Student: How does an antibody grip a surface that mixes charged and polar side chains with small nonpolar patches? The site spans helices and loops of an ABM domain-containing protein from Acetobacter.

Target: MSEEITVVAFVKAKPGAEQQVADAMKGCVAPTRQEAGNLSYVPQKDQDDPQTFVFVERWVSRQSLNEHMETPHFKAMIASVQDLLDAPVTVHVLKPLAGV

Starting Fv: VH: EVQLQQSGPELVKPGASVKVSCKASGYTFTSYAIYWVKQNHGESLEWIAYIVTREEVVFYNQKFQGKATVTLDKSSSTAFMHLNSLTSEDSAVYYCARLNAYDGFWGQGTLVTVSA VL: QAVVTQESALTTSPGETVTLTCRSSTGAITILDAVNWVQEKPDHLFSGLIGVTNMRNPGVPARFSGSLTGDKAVLTITGAQTEDEAIYFCALLLDRNWVFGGGTKLTVL

Predicted structure:
Amino acid sequence: MSEEITVVAFVKAKPGAEQQVADAMKGCVAPTRQEAGNLSYVPQKDQDDPQTFVFVERWVSRQSLNEHMETPHFKAMIASVQDLLDAPVTVHVLKPLAGV
Amino acid sequence: EVQLQQSGPELVKPGASVKVSCKASGYTFTSYAIYWVKQNHGESLEWIAYIVTREEVVFYNQKFQGKATVTLDKSSSTAFMHLNSLTSEDSAVYYCARLNAYDGFWGQGTLVTVSA
Amino acid sequence: QAVVTQESALTTSPGETVTLTCRSSTGAITILDAVNWVQEKPDHLFSGLIGVTNMRNPGVPARFSGSLTGDKAVLTITGAQTEDEAIYFCALLLDRNWVFGGGTKLTVL
């Protein structure tokens, strides 16, 4: 019934690049939240690991997420951070476990 | 060329309902949401709702919950807004629009007049 | 309950630079708030002008620019023309609700 998905994306900045990565992630927030298929879009920082950032996202469908990855603002964010990361971005596309 | 063509003016009595249509052309209908906006007599604008056309999911301004119902017909590339239980406060021009972060296209507006 | 505030009216002359402002009752407008600007010309002719605070829509003349200044969003018309006489609305997405300002009537004399 519901096509709604939750997305968790892990972004690990190189040491010393944390602020630049955070700024790039913040720059993507407003245009993403204006995408009609976006339900929420929140960049977060790990309280224990200054290199670790996480997007917590909700989308109306997997197709809406796919469309998001084709937007100019997504591509601009990726381009601005691609040389500032200490690991590849890890993306999980999630639904609740049955019964919870 | 993107165009949004709205249905013509409505003159109705209090308590009646109206259905405003918005026919889209010049683009892939299911690739963009359709927004509905009310323009009041003082020329102020209020967002009513938008519909994610592919998934047919509607998001309403809480103020218009129960007043407006938004639907669509993919085969005709047409969005609809149904307004119920009309009062004089509902007299306004209503617009459909295709809005996103990079462009905005508006219909010509539909005048709804509620008069005893 | 959020209110978005604009000047009700401004007057300028052809060739002058005019600045329209947009404020939010919820606090400062930042890069986390995508501000959209819409132009209404006579007979309810609406068109998108600027999205994402500073991105001109296709076909919009370069004399229109958007920015953030202090706590507010700003639409600047550099070298106003008589055809720019219109009502200008800003809109913000606040907690998943689109909120329009009251509109600024720009007169070009």
């Amino acid at each position: 019934m519901s096509e709604e998905i939750t997305v968790v994306a892990f972004v690990k900045a190189k040491p010393g690049a944390e602020q630049q990565v955070a700024d790039a992630m913040k720059g993507c927030v407003a245009p993403t939240r204006q995408e009609a298929g976006n339900l929420s879009y929140v960049p977060q920082k790990d309280q224990d690991d200054p290199q670790t950032f996480v997007f917590v996202e909700r989308w109306v469908s997997r197709q809406s997420l796919n469309e998001h990855m084709e937007t100019p603002h997504f591509k601009a964010m990726i381009a601005s951070v691609q040389d500032l990361l200490d690991a590849p971005v890890t993306v999980h596309v999630l639904k609740p476990l049955a019964g919870v | 060329e993107v165009q949004l063509q709205q249905s013509g003016p409505e003159l109705v009595k209090p308590g009646a309902s109206v259905k405003v249509s918005c026919k889209a052309s010049g683009y892939t209908f299911t690739s963009y949401a359709i927004y509905w906006v009310k323009q009041n007599h003082g020329e102020s604008l209020e967002w009513i709702a938008y519909i994610v056309t592919r998934e047919e999911v509607v998001f309403y301004n809480q103020k218009f919950q129960g007043k407006a119902t938004v639907t669509l017909d993919k085969s005709s590339s047409t969005a609809f807004m149904h307004l119920n239980s009309l009062t004089s406060e509902d007299s306004a021009v209503y617009y459909c629009a295709r809005l996103n972060a990079y462009d905005g296209f508006w219909g010509q507006g539909t005048l709804v007049t509620v008069s005893a | 309950q959020a209110v978005v505030t604009q000047e009700s009216a401004l007057t300028t002359s052809p060739g002058e630079t005019v600045t329209l402002t947009c404020r939010s009752s919820t606090g400062a407008i930042t890069i986390l708030d995508a501000v959209n600007w819409v132009q209404e010309k006579p007979d309810h002719l609406f068109s998108g002008l600027i999205g994402v605070t500073n991105m001109r829509n296709p076909g919009v003349p370069a004399r229109f620019s958007g920015s953030l200044t202090g706590d507010k969003a700003v639409l600047t018309i550099t070298g106003a023309q008589t055809e720019d006489e219109a009502i200008y609305f800003c809109a913000l997405l606040l907690d998943r609700n689109w909120v329009f300002g009251g509109g600024t009537k720009l007169t070009v004399l």

Tutor: Burying polar groups strips away their water, so the antibody must offer them partners while fitting the nonpolar patches closely. Every structure here is modeled, and every binding effect is a prediction. Numbering runs sequentially along each chain.

Student: What does light-chain p.Arg96Ile do? This CDR-L3 arginine hydrogen-bonds to the backbone of target Asn38 and lies against Leu39.

Tutor: The mutant is expected to be a weaker binder than the starting design, which remains the current lead. Isoleucine makes no lasting target contact, and heavy-chain Tyr50 loses its hydrogen bond to the target's Ala36 backbone. Arginine's reach and donor groups probably both matter.

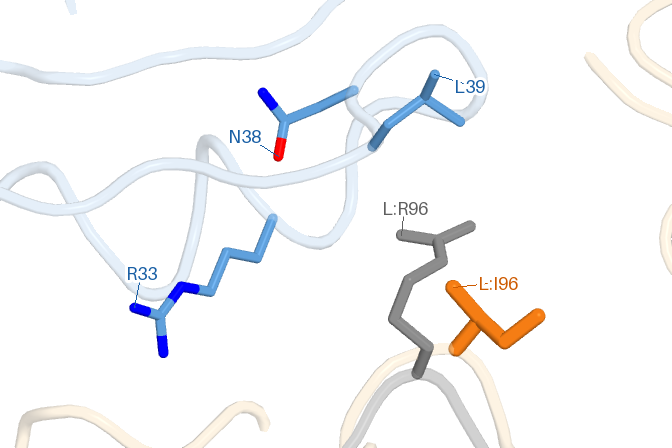
Light-chain p.Arg96Ile near target Arg33, Asn38 and Leu39, with the old side chain gray, the new one orange and target residues blue. Dashes in these pictures mark polar contacts in a single prediction; only those that persist from model to model count as bonds in the text.

Student: And heavy-chain p.Ala33Ile + p.Glu55Asp? Ala33 in CDR-H1 grazes target Ala36. Glu55 in CDR-H2 rests on target Val60 and Ser61 and hydrogen-bonds to Ser61, close to the like charge of Glu3.

Tutor: Predicted binding is far weaker, and no reliable pose emerges. Crowding at position 33 or shortened reach at 55 could be responsible; this pair cannot separate them.

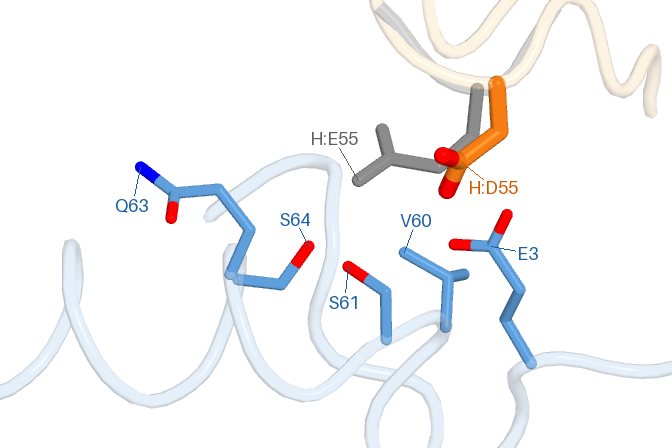
Heavy-chain p.Glu55Asp overlaid on the earlier design's pose, near target Glu3, Val60 and Ser61.

Student: What about light-chain p.Val52Ser, where the CDR-L2 valine sits against target Pro31?

Tutor: It comes out level in the prediction, so the current lead stays. Serine keeps the Pro31 contact and hydrogen-bonds to target Gln34, while light-chain Met55 also meets Pro31. Heavy-chain Tyr50 loses its backbone hydrogen bond, so gains and losses may cancel.

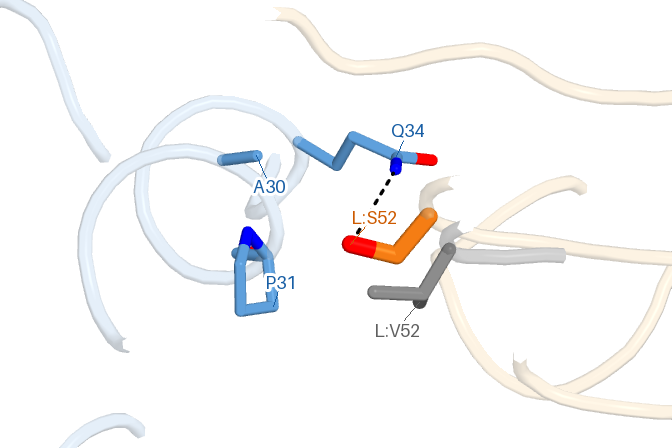
Light-chain p.Val52Ser beside target Ala30, Pro31 and Gln34.

Student: Suppose heavy-chain Ala33, with its faint contact to target Ala36, changes alone, as p.Ala33Val?

Tutor: That scores far below the current lead, with no dependable pose. A branched side chain probably lacks room here, which could also account for the result with isoleucine.

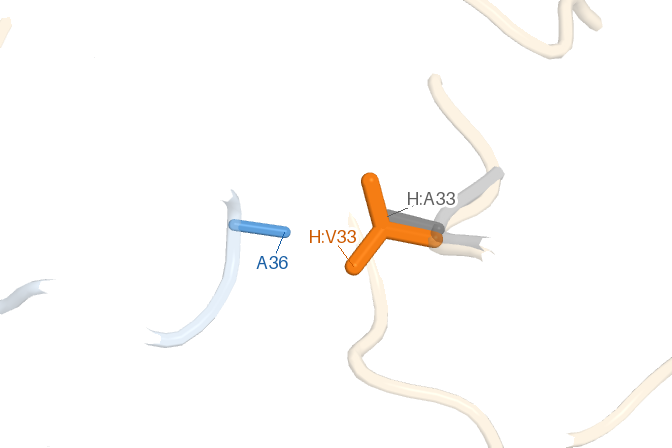
Heavy-chain p.Ala33Val overlaid on the earlier design's pose, near target Ala36.

Student: How does light-chain p.Ile31Gln + p.Leu93Phe fare? Ile31 in CDR-L1 skims target Lys26, Gly27 and Ala30; Leu93 in CDR-L3 leans on target Arg33 and Gln34.

Tutor: The pair is expected to enhance affinity, and this mutant becomes the current lead. Phe93 keeps both partners, Gln31 has no settled contact, and light-chain Leu32 lets go of target Val29. A ring may cover the flat side-chain ends of Arg33 and Gln34 better, while glutamine suits solvent, but neither mutation can take the credit alone.

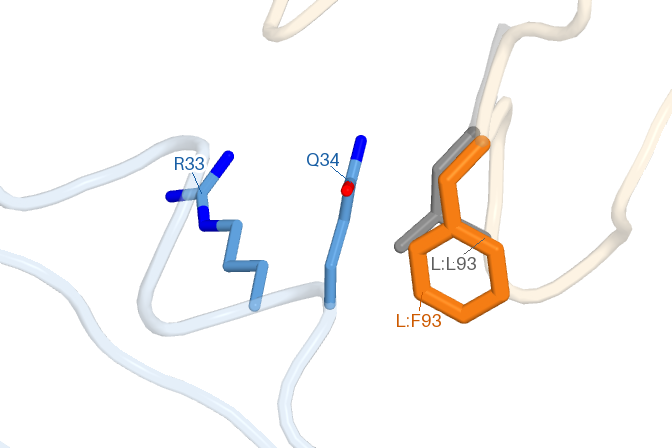
Light-chain p.Leu93Phe beside target Arg33 and Gln34.

Student: What happens with heavy-chain p.Tyr50Ser? That CDR-H2 ring lies against target Ala36.

Tutor: The mutant comes out far behind in the prediction. Serine loses touch with the target, heavy-chain Phe59 leaves target Val60, and light-chain Asn36 loses a hydrogen bond to target Gln34. Heavy-chain Ala33, Glu55 and Ala101 pick up contacts, suggesting that the interface shifts without the ring's support.

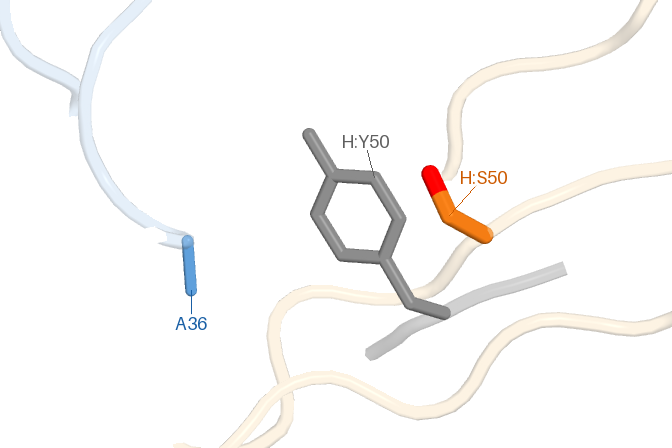
Heavy-chain p.Tyr50Ser beside target Ala36.

Student: And heavy-chain p.Ser31Asn + light-chain p.Trp98Ser? The CDR-H1 serine just brushes target Glu67, and the CDR-L3 tryptophan presses on target Gln34.

Tutor: Predicted binding is weaker. Asn31 remains peripheral, Ser98 holds no target contact, and light-chain Ala34 loses its backbone hydrogen bond to target Gln34, although light-chain Leu32 regains target Val29. Uncovering Gln34 is the likelier cause, but the mutations are not separated.

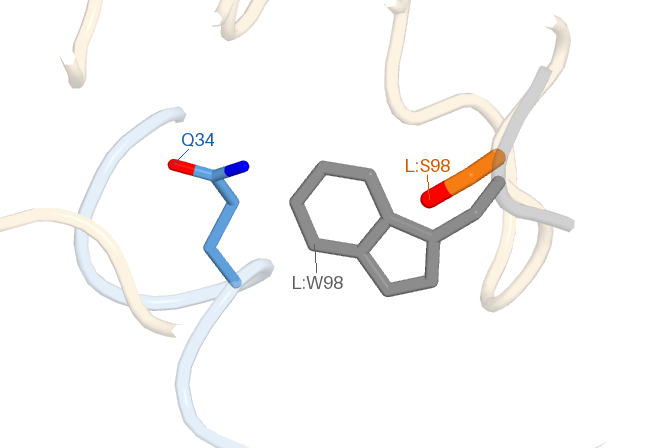
Light-chain p.Trp98Ser beside target Gln34.

Student: What does heavy-chain p.Glu55Asp do by itself, given the glutamate's contacts with target Val60 and Ser61?

Tutor: It is expected to reduce affinity. Aspartate still hydrogen-bonds to Ser61 and adds a bond to target Ser2, but gives up the packing on Val60 and Ser61. Light-chain Arg96 also leaves target Leu39. The charge is unchanged, so glutamate's extra methylene seems to matter.

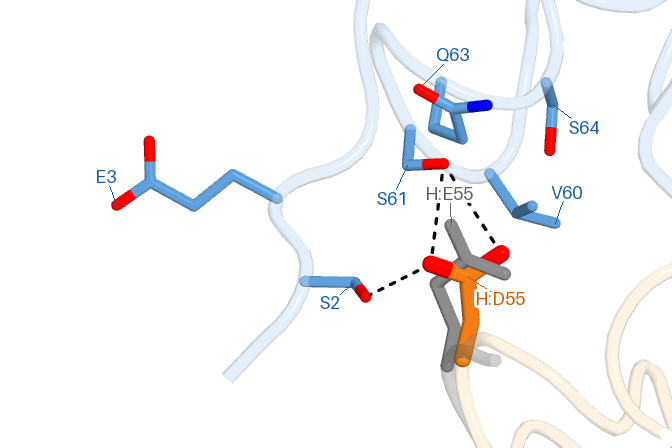
Heavy-chain p.Glu55Asp near target Ser2, Glu3, Val60 and Ser61.

Student: How about light-chain p.Leu32Phe? This CDR-L1 leucine rests on target Lys26.

Tutor: This mutant is expected to be a stronger binder and takes over as the current lead. Phenylalanine covers both Lys26 and target Gly27. Glycine leaves the helix surface open, which plausibly lets a flat ring settle there beside lysine's hydrocarbon stem.

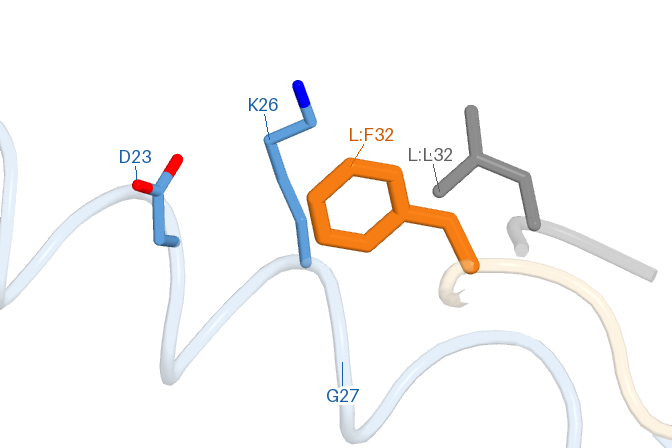
Light-chain p.Leu32Phe beside target Asp23, Lys26 and Gly27.

Student: What of heavy-chain p.Glu55Arg + light-chain p.Asp33Ala? Glu55 bonds to target Ser61 near the negative Glu3, and Asp33 in CDR-L1 only skims target Ala30.

Tutor: It scores far below the current lead, and its placement on the target is uncertain. Reversing the charge might seem to suit Glu3, but arginine is bulkier and cannot accept a hydrogen bond as glutamate does. Removing Asp33 might instead unsettle its loop; the cause is unresolved.

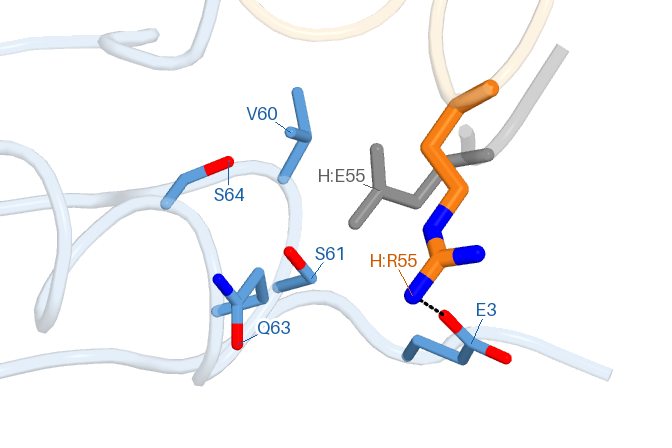
Heavy-chain p.Glu55Arg near target Glu3, Val60 and Ser61.

Student: And heavy-chain p.Arg54Thr? The CDR-H2 arginine lies along target Gln63 and forms a salt bridge with Glu67.

Tutor: It comes out behind in the prediction. Threonine still contacts Gln63 and now hydrogen-bonds to it, but that apparently cannot replace the lost charge pair.

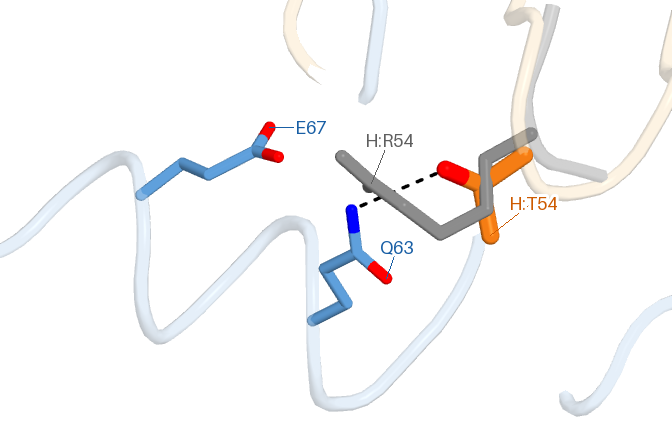
Heavy-chain p.Arg54Thr beside target Gln63 and Glu67.

Student: What follows from heavy-chain p.Arg54Val + light-chain p.Phe32Met? The arginine pairs with target Glu67, and the ring covers target Lys26 and Gly27.

Tutor: Predicted binding is much weaker. Valine keeps only target Gln63, and methionine moves to target Val29. Heavy-chain Glu55 also loses target Val60, and light-chain Arg96 loses target Leu39. Giving up both salt bridge and ring probably compounds the cost.

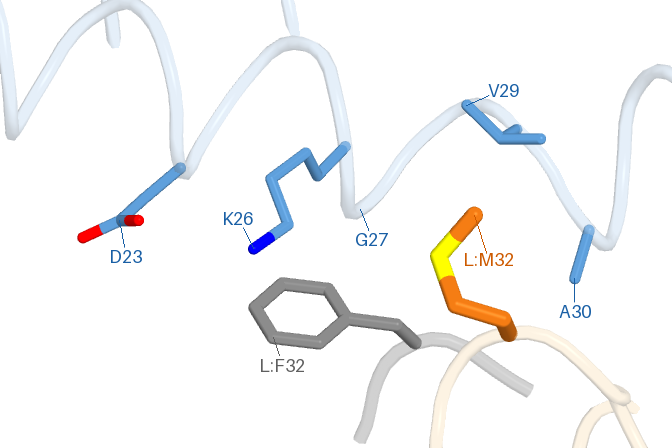
Light-chain p.Phe32Met near target Lys26, Gly27 and Val29.

Student: What about heavy-chain p.Tyr35Val? This CDR-H1 tyrosine makes only slight contact with target Gln34 and Ala36.

Tutor: The mutation is expected to reduce affinity sharply. Valine has no stable target contact. Heavy-chain Tyr50 leaves target Ala36, heavy-chain Phe59 leaves target Val60, and light-chain Ala34 leaves target Pro31. Heavy-chain Ala33, Glu55 and Ala101 gain the same contacts as with p.Tyr50Ser, so both tyrosines may brace one arrangement.

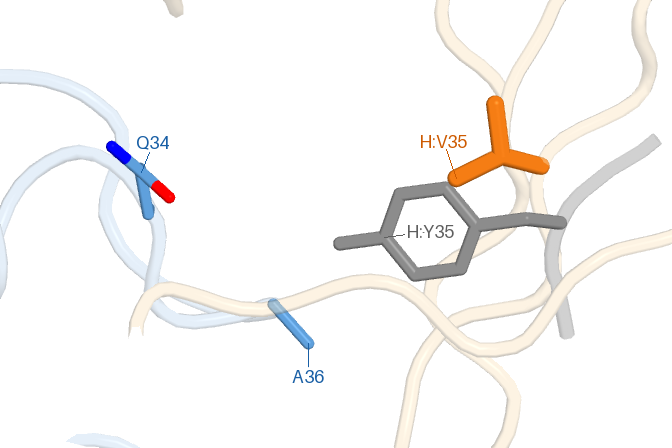
Heavy-chain p.Tyr35Val beside target Gln34 and Ala36.

Student: How does heavy-chain p.Tyr102Gly + light-chain p.Phe32Val compare? Tyr102 in CDR-H3 sits on target Pro72 and His73, hydrogen-bonding to the histidine's side chain and backbone. Phe32 covers target Lys26 and Gly27.

Tutor: It falls far behind in the prediction, without a trustworthy pose. Two aromatic contacts presumably vanish, and glycine may loosen the loop, but each mutation's share is unknown.

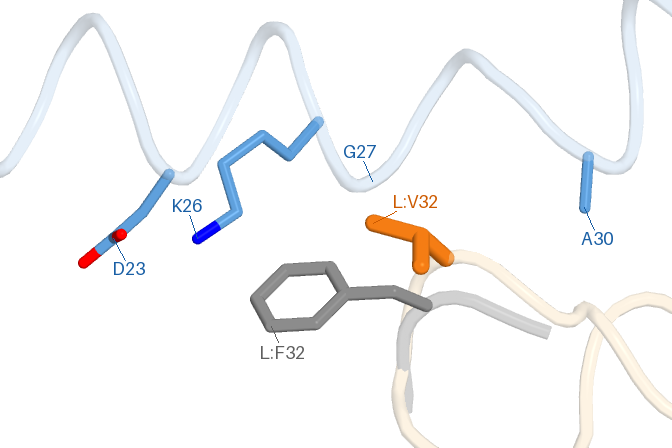
Light-chain p.Phe32Val near target Lys26, Gly27 and Ala30.

Student: And heavy-chain p.Glu55Thr + p.Ala101Thr? Glu55 engages target Val60 and Ser61, while Ala101 in CDR-H3 grazes target Gln34.

Tutor: This is expected to be a much weaker binder. Thr55 only brushes target Glu3, Val60 and Ser61, and Thr101 only brushes target Pro31, Gln34 and His73. Heavy-chain Arg54 loses its salt bridge too. Insufficient reach at 55 would fit the aspartate result, though Thr101 may contribute.

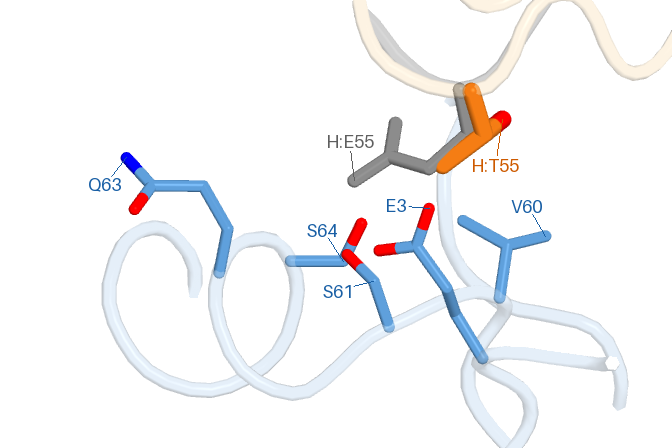
Heavy-chain p.Glu55Thr near target Glu3, Val60 and Ser61.

Student: What about heavy-chain p.Ala101Pro + light-chain p.Phe32Leu? The alanine is at the edge of target Gln34, and the ring is on target Lys26 and Gly27.

Tutor: It scores about even with the current lead, which stays. Proline now rests against Gln34, while leucine keeps only Lys26. Since leucine scores below phenylalanine in the single comparison, proline may be making up the difference.

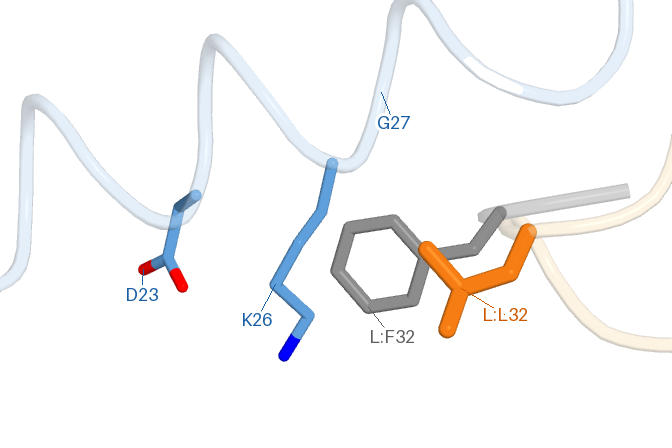
Light-chain p.Phe32Leu beside target Asp23, Lys26 and Gly27.

Student: Which design is best overall?

Tutor: The one carrying light-chain p.Ile31Gln + p.Leu32Phe + p.Leu93Phe, with its heavy chain unchanged. Its predicted binding is far stronger than that of the starting design, and its interface is modeled with confidence.

Final Fv: VH: EVQLQQSGPELVKPGASVKVSCKASGYTFTSYAIYWVKQNHGESLEWIAYIVTREEVVFYNQKFQGKATVTLDKSSSTAFMHLNSLTSEDSAVYYCARLNAYDGFWGQGTLVTVSA VL: QAVVTQESALTTSPGETVTLTCRSSTGAITQFDAVNWVQEKPDHLFSGLIGVTNMRNPGVPARFSGSLTGDKAVLTITGAQTEDEAIYFCALFLDRNWVFGGGTKLTVL

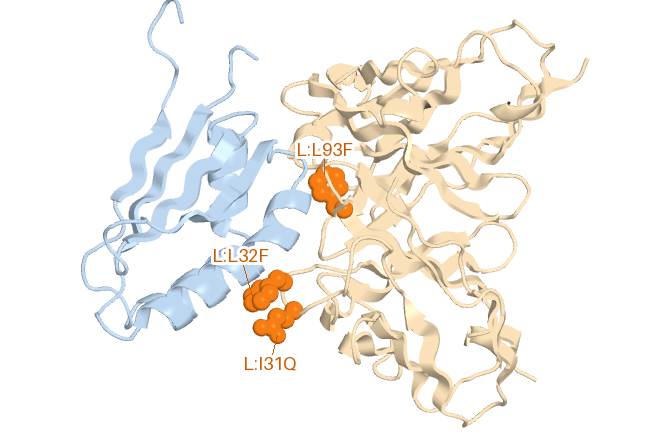
The whole final complex, with the target pale blue, the binder pale orange and side chains that differ from the start as orange spheres.

Student: So what does this target want from a binder?

Tutor: The predictions favor aromatic cover for its helices: light-chain Phe32 over target Lys26 and Gly27 and, on evidence from paired mutations, light-chain Phe93 and Trp98 around target Gln34 and heavy-chain Tyr102 at target Pro72 and His73. Light-chain Ala34 and Asn36 supply hydrogen bonds to that glutamine.

They also favor long, charged side chains: heavy-chain Arg54 for target Glu67, heavy-chain Glu55 for target Val60 and Ser61, and light-chain Arg96 for target Asn38 and Leu39. Heavy-chain Val52, Val57 and Phe59 add nonpolar packing across target Ala36, Leu39 and Val60.

Near target Ala36, they favor keeping heavy-chain Tyr35 and Tyr50 large and heavy-chain Ala33 small. They argue against shortening the charged side chains, trading packing or a salt bridge for a new hydrogen bond, or assuming that a residue with little target contact is free to change.